The target was a DUF2293 domain-containing protein from Alphaproteobacteria.

Target sequence: MTAGRDRIAGALDRLARHVPAFERMAILDHAMDSPGLSKASPEAAAWLSMVATIRHLHTDYDGLLADFYDPDAARWAVAPAIDDILAAWGCRRRVSDDQR

Starting minibinder sequence: SGMSKEEFKKRLKEIAEKVDKAIARRMEEKAIELVVNIVVLVSDFDGISVDEKIKIAEDLRKRWEDVASDLMLDNFDSLIERLKEKRAQ

In silico complex, binder last:
């Protein structure tokens, strides 16, 4: 009964080849615990859960929200830190990409 | 009971306008999140037929097909596939 988790895990592995084991489990747990993501494509669920996990575990994002920053402003403030981790994990996608 | 058809259409329009803005601002993550919210809203609403849901999903996919990322379009394709399978049952 883990077919949905397996599909998301496969998408995550294709998206970011070098996610550490602890964070990989946290990302998959987030994806399975988020009701809206059960209806998303596995690729979108993996991406959104990976970014959310990095944002909460490895940036000051929650601290900015506690200081009443606008959520979109907080996302912009921590975007470079997220991108550094994405690159380290072998992911080519970025959250702070400029106009293309 | 739940949401009326009028409330559903209003909420759908509001989210779609936010997707437009997110795309214009190059906020891809936000745009994908908003598209997932649309997929959930359409999937969960009981006040319209499966055929009406498919038409909405196809129209929204067409609205953004030239500007949306692959992850956004994948969500509409997945939704349409699921709805067509449900209709066939």
């Amino acid at each position: 009964m883990t077919a949905g988790r397996d599909r998301i895990a496969g998408a995550l592995d294709r998206l970011a080849r070098h996610v550490p084991a602890f964070e990989r489990m946290a990302i998959l747990d987030h994806a399975m615990d988020s009701p809206g993501l059960s209806k998303a494509s596995p690729e979108a669920a993996a991406w959104l859960s990976m970014v959310a996990t990095i944002r909460h575990l490895h940036t000051d994002y929650d601290g900015l929200l506690a200081d009443f920053y606008d959520p979109d402003a907080a996302r912009w403030a921590v975007a470079p830190a997220i991108d550094d981790i994405l690159a380290a994990w072998g992911c080519r996608r970025r959250v702070s990409d400029d106009q293309r | 009971s739940g949401m009326s058809k009028e409330e559903f259409k209003k909420r759908l329009k509001e989210i779609a306008e936010k997707v437009d803005k997110a795309i214009a601002r190059r906020m891809e993550e936000k745009a994908i999140e908003l598209v997932v919210n649309i997929v959930v809203l359409v999937s969960d609403f009981d006040g319209i037929s499966v055929d009406e849901k498919i038409k909405i999903a196809e129209d929204l996919r067409k609205r953004w097909e030239d500007v949306a990322s692959d992850l956004m379009l994948d969500n509409f394709d997945s939704l349409i596939e699921r709805l067509k399978e449900k209709r066939a049952q």

All structures and binding effects described here were computed rather than measured, and would need to be confirmed by experiment.

## Trial 1: V40L and D74N

The binder substitutions V40L and D74N together ranked far lower than the starting design, the first parent. V40, in helix 2, had rested against target G36 and K39, while D74, in helix 4, lay near the like charge of target E43. The variant could not be placed reliably on the target. Leucine may have crowded a close fit, but neither substitution was tested alone.

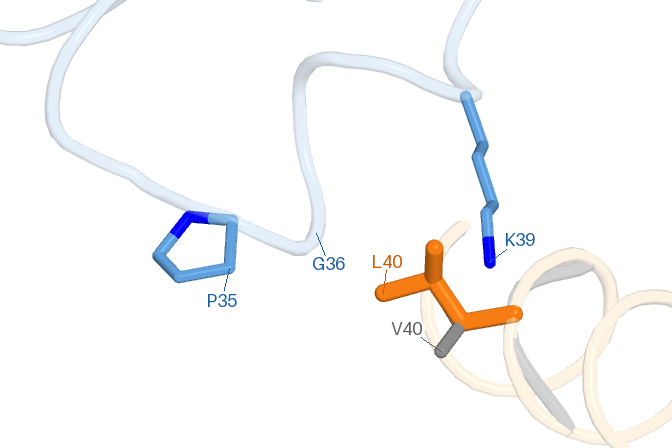
V40L overlaid on the parent's pose, with the old side chain in gray, the new one in orange, and target P35, G36 and K39 in blue. In every panel, a dashed line is a polar contact in that particular model; only those that persist from model to model count as bonds in the text.

## Trial 2: S43E

S43E left predicted binding about the same, and the parent was kept. The helix 2 serine had touched target K39, and glutamate preserved that contact while adding a salt bridge. Nearby, binder V39 lost contact with target K39, and binder V40 with target G36. The new charge pair may have done little more than offset the lost packing.

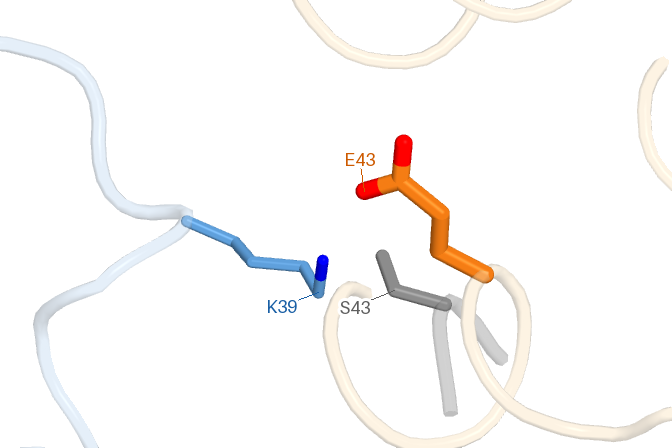
S43E beside target K39.

## Trial 3: N75E

N75E was computed to be favorable, and the variant became the parent. In helix 4, asparagine had hydrogen-bonded to the backbone of target S41. Glutamate kept that bond, added one to the serine's side chain, and lay against target S41 and A44. Its longer reach and strong hydrogen-bond acceptors probably suited this junction of loop and helix. Elsewhere, binder E29 gained a salt bridge with target R75, and binder V36 met target L37.

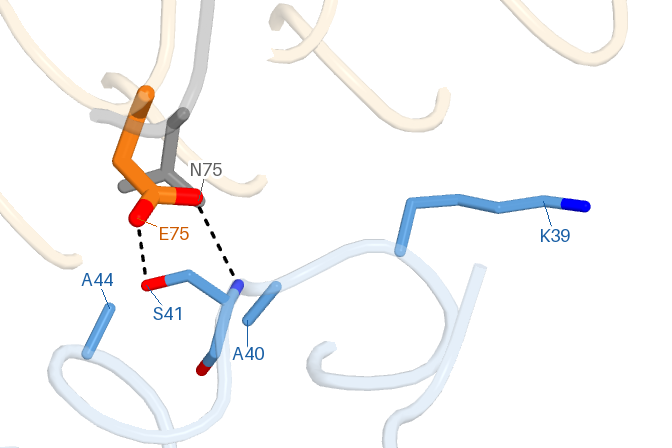
N75E with target K39, A40, S41 and A44.

## Trial 4: E29R

E29R was predicted to weaken binding greatly and was dropped. The parent's glutamate, in helix 2, had touched target V51 and formed salt bridges with target R55 and R75. No dependable binding arrangement emerged with arginine. Reversing the charge probably turned attraction to those target arginines into repulsion.

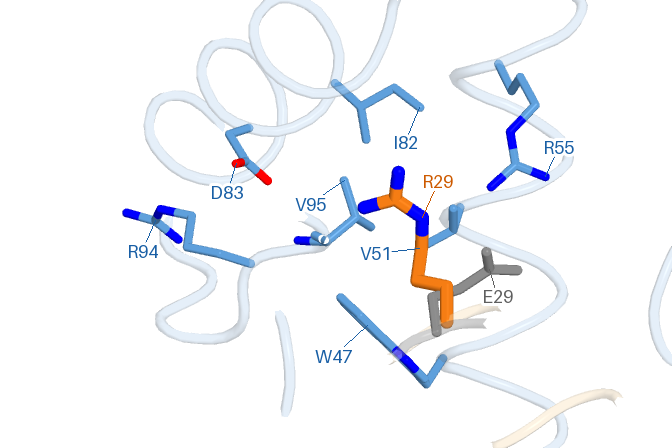
E29R overlaid on the parent's pose, with target residues including W47, V51 and R55.

## Trial 5: E29Q

At the same position, E29Q came out far behind the parent in the prediction. Glutamine has nearly the shape of glutamate but cannot form salt bridges with target R55 and R75, and the variant's placement was uncertain. The likely problem was giving up those interactions with nothing to replace them.

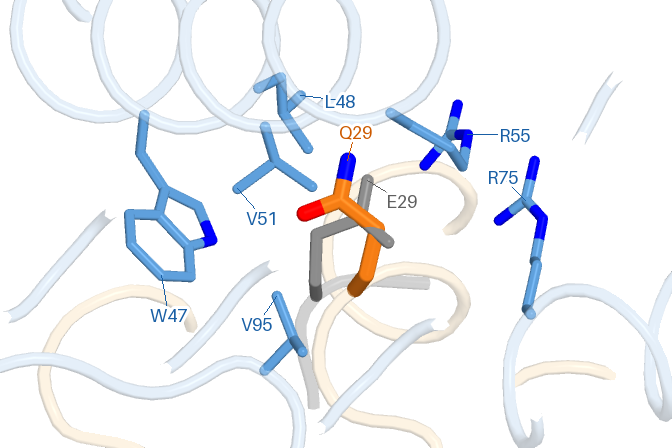
E29Q among target W47, L48, V51, R55 and R75.

## Trial 6: R82L

With R82L, the design ranked far lower. This helix 4 arginine had hydrogen-bonded to the backbone of target K39 in the starting design, but only grazed that residue in the parent. The leucine variant gave no trustworthy complex, a setback that so faint a contact did not explain. R82 stayed.

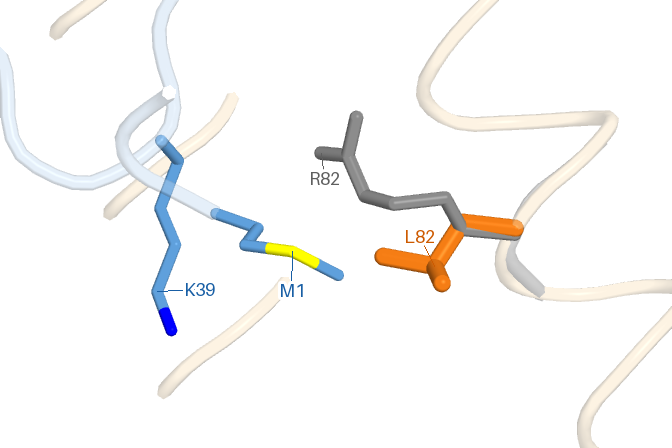
R82L overlaid on the parent's pose near target M1 and K39.

## Trial 7: E75F

E75F was computed to be strongly unfavorable and was discarded. Glutamate had hydrogen-bonded to target S41 and fitted against target A44, whereas the variant had no well-defined position on the target. Phenylalanine's side chain cannot make those bonds, and its ring may also have been too bulky for the site.

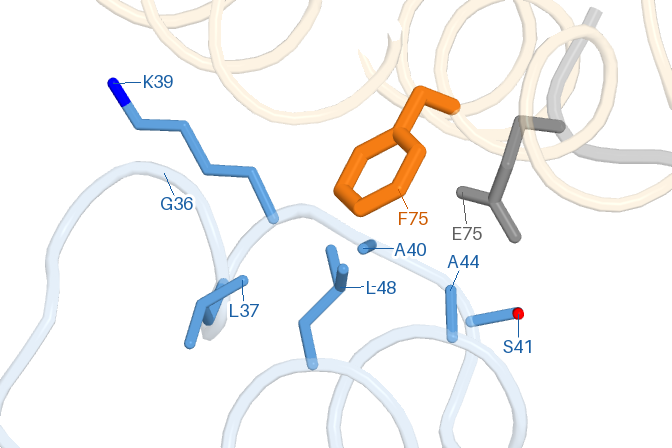
E75F with target residues including K39, A40, S41 and A44.

## Trial 8: E29K and L71Y

The combination of E29K and L71Y came out far behind in the prediction, leaving the parent unchanged. Binder E29 had paired with target R55 and R75, while binder L71, in helix 4, nestled among target E43, A44, W47 and R93. No reliable complex showed the new contacts. Lysine may have been repelled by the arginines, or tyrosine may have overfilled the leucine's space, but the effects could not be separated.

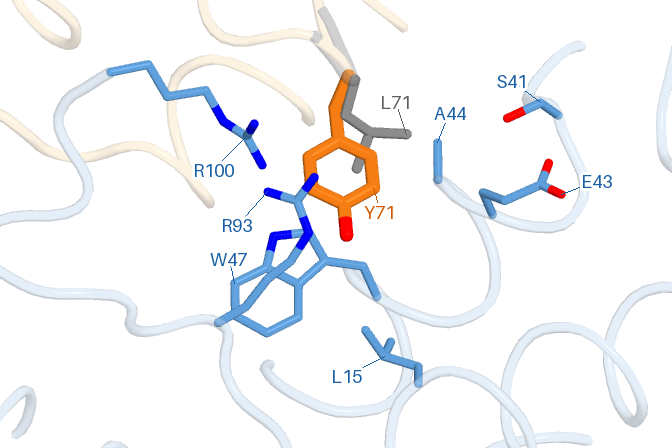
L71Y overlaid on the parent's pose, with target residues including E43, A44, W47 and R93.

## Trial 9: M27D

M27D was predicted to strengthen binding and was carried forward. In the loop before helix 2, methionine had leaned on target D72 and W76. Aspartate exchanged those contacts for a salt bridge with target R75. A short, charged side chain may have served this loop better than a flexible nonpolar one, given the arginine within reach.

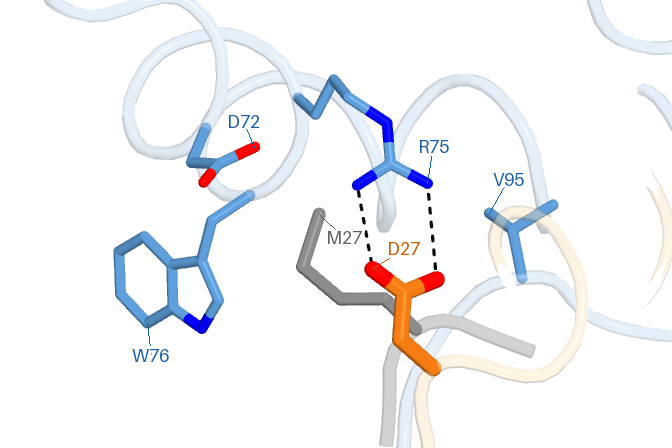
M27D with target D72, R75, W76 and V95.

## Trial 10: E75K

E75K ranked far lower than the new parent and was not kept. Glutamate had hydrogen-bonded to the backbone and side chain of target S41, but with lysine the binder found no convincing placement. Asparagine and glutamate side chains can accept hydrogen bonds, while those of phenylalanine and charged lysine cannot, which suggested that this site favored an acceptor.

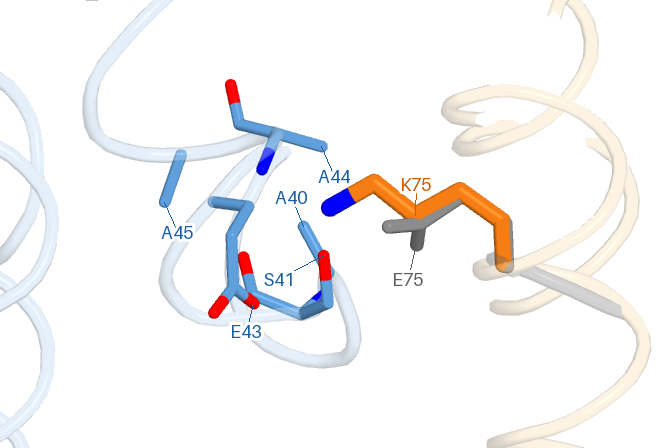
E75K overlaid on the parent's pose near target A40, S41, E43, A44 and A45.

## Trial 11: R25T and D44G

Together, R25T and D44G were computed to be highly unfavorable, and both were dropped. In the parent, R25 in helix 1 had no consistent target contact, and D44 in helix 2 only brushed target K39. These contacts did not explain why the variant could not be positioned reliably. Glycine may have destabilized the helix, although its effect was not isolated.

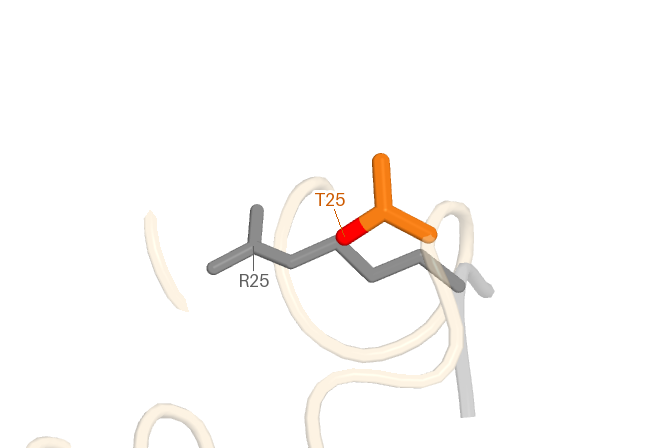
R25T, with no target residue close enough to be drawn.

## Trial 12: I32V

I32V came out ahead in the prediction and joined the parent. Both side chains reached from helix 2 to target L48, so removing a methylene group preserved the nonpolar contact. Elsewhere, binder D70 gained a salt bridge with target R93, and binder L71 lost touch with target A44. The smaller residue may have let the helices settle differently against the target.

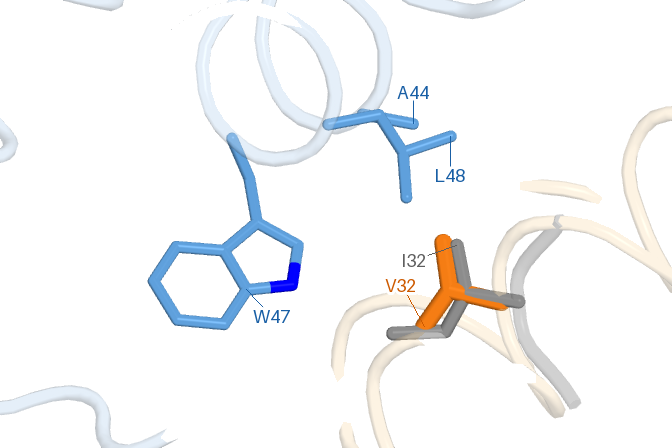
I32V beside target A44, W47 and L48.

## Trial 13: D74L

The D74L variant ranked higher and became the parent. Aspartate had made no steady target contact in the preceding parent, whereas leucine lay against target S41 and E43. The benefit probably came from this added packing, since even polar residues offer carbon atoms for a leucine to cover. Removing a negative charge near target E43 may also have helped.

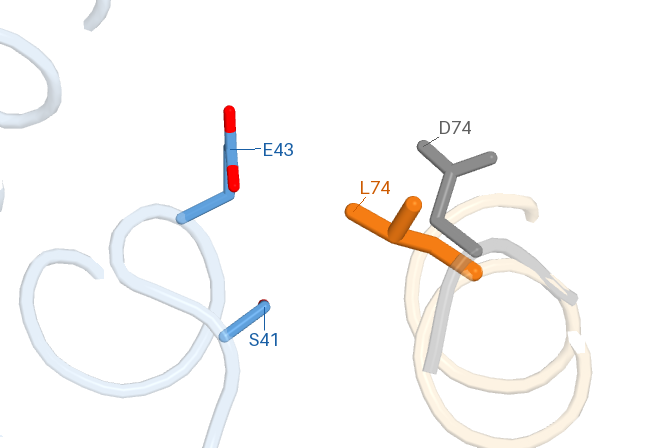
D74L with target S41 and E43.

## Trial 14: E33L

E33L was predicted to weaken binding sharply, so the parent stood. In helix 2, glutamate had touched target L48, and leucine reached target G36 and L37 as well. However, the binder shifted on the target. Its E29 lost contact with target V51 and the salt bridge to target R75, its V36 left target L37, and its D27 approached the like charge of target D72. The extra local packing apparently came at the expense of the wider fit.

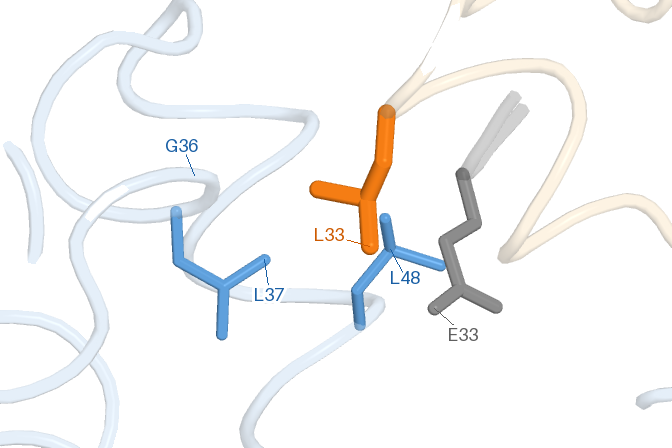
E33L with target G36, L37 and L48.

## Trial 15: E29W and R63K

E29W and R63K were jointly computed to be favorable, and both were carried forward. Tryptophan gave up the salt bridges to target R55 and R75, but kept contact with target V51 and spread across target W47 and L48. Binder E28 also gained a hydrogen bond to target W47.

Unlike glutamine, arginine or lysine, the broad ring may have buried enough nonpolar surface to repay the lost charge pairs. Binder position 63, in helix 3, had no lasting target contact before or after, but a contribution from R63K could not be excluded.

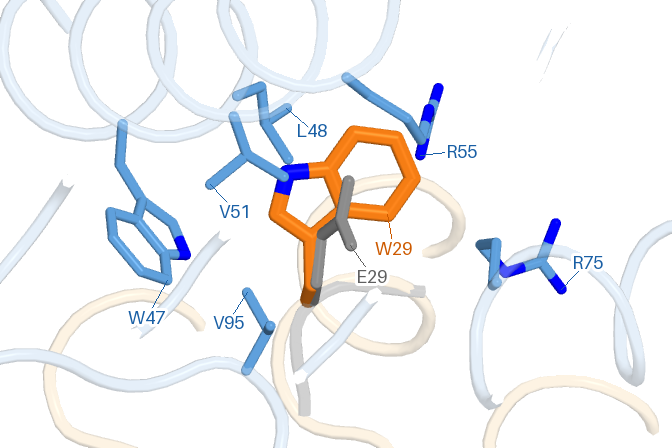
E29W among target W47, L48, V51, R55 and R75.

## Trial 16: R25H and W29L

Pairing R25H with W29L put the design behind in the prediction, and neither was kept. In this parent, R25 had formed a salt bridge with target D72 while lying near the like charge of target R75, and histidine made no steady contact. Leucine at position 29 still touched target W47 and V51 but missed L48, and binder E28 lost its hydrogen bond to target W47. The smaller nonpolar surface, the missing polar interactions or both could have been responsible.

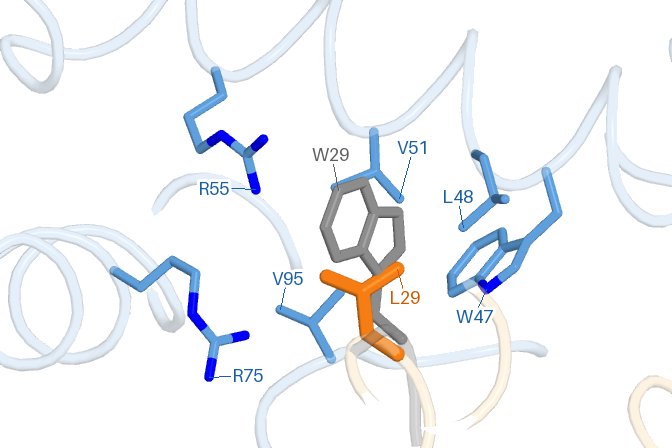
W29L among target W47, L48, V51, R55 and R75.

## The final design

The best design carried M27D, E29W, I32V, R63K, D74L and N75E. It ranked far higher than the starting design, and its interface was predicted with confidence.

Final sequence: SGMSKEEFKKRLKEIAEKVDKAIARRDEWKAVELVVNIVVLVSDFDGISVDEKIKIAEDLRKKWEDVASDLMLLEFDSLIERLKEKRAQ

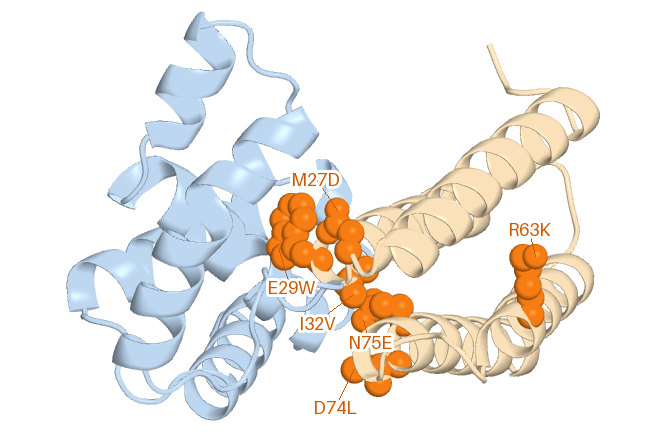
The final complex, with the target in pale blue, the binder in pale orange, and side chains that differ from the start as orange spheres.

## What the predictions favored

Binder helices 2 and 4 carried most of the modelled interface. On helix 2, the predictions favored nonpolar cover for target W47, L48 and V51, with a large aromatic at binder position 29 (tested only alongside R63K) and a compact valine at 32. Binder valines 36, 39 and 40 extended that surface over target L37, K39 and A40. On helix 4, the best design had leucines at 71 and 74 around target E43, and a hydrogen-bond acceptor at 75 for target S41, with glutamate the best of those tried.

Charged residues bordered this core: binder E28 and D70 paired with target R93, binder D44 with target K39, and binder R25 with target D72. Aspartate was favored over methionine at binder position 27, although its salt bridge to target R75 did not persist in the final model.

The predictions argued against arginine or glutamine at binder position 29, phenylalanine or lysine at 75, and leucine at 33 or 82. Substitutions that fell behind only in pairs, such as V40L, D44G and L71Y, remained suspect without being individually ruled out. Overall, added contacts were favored where the surrounding fit was largely preserved.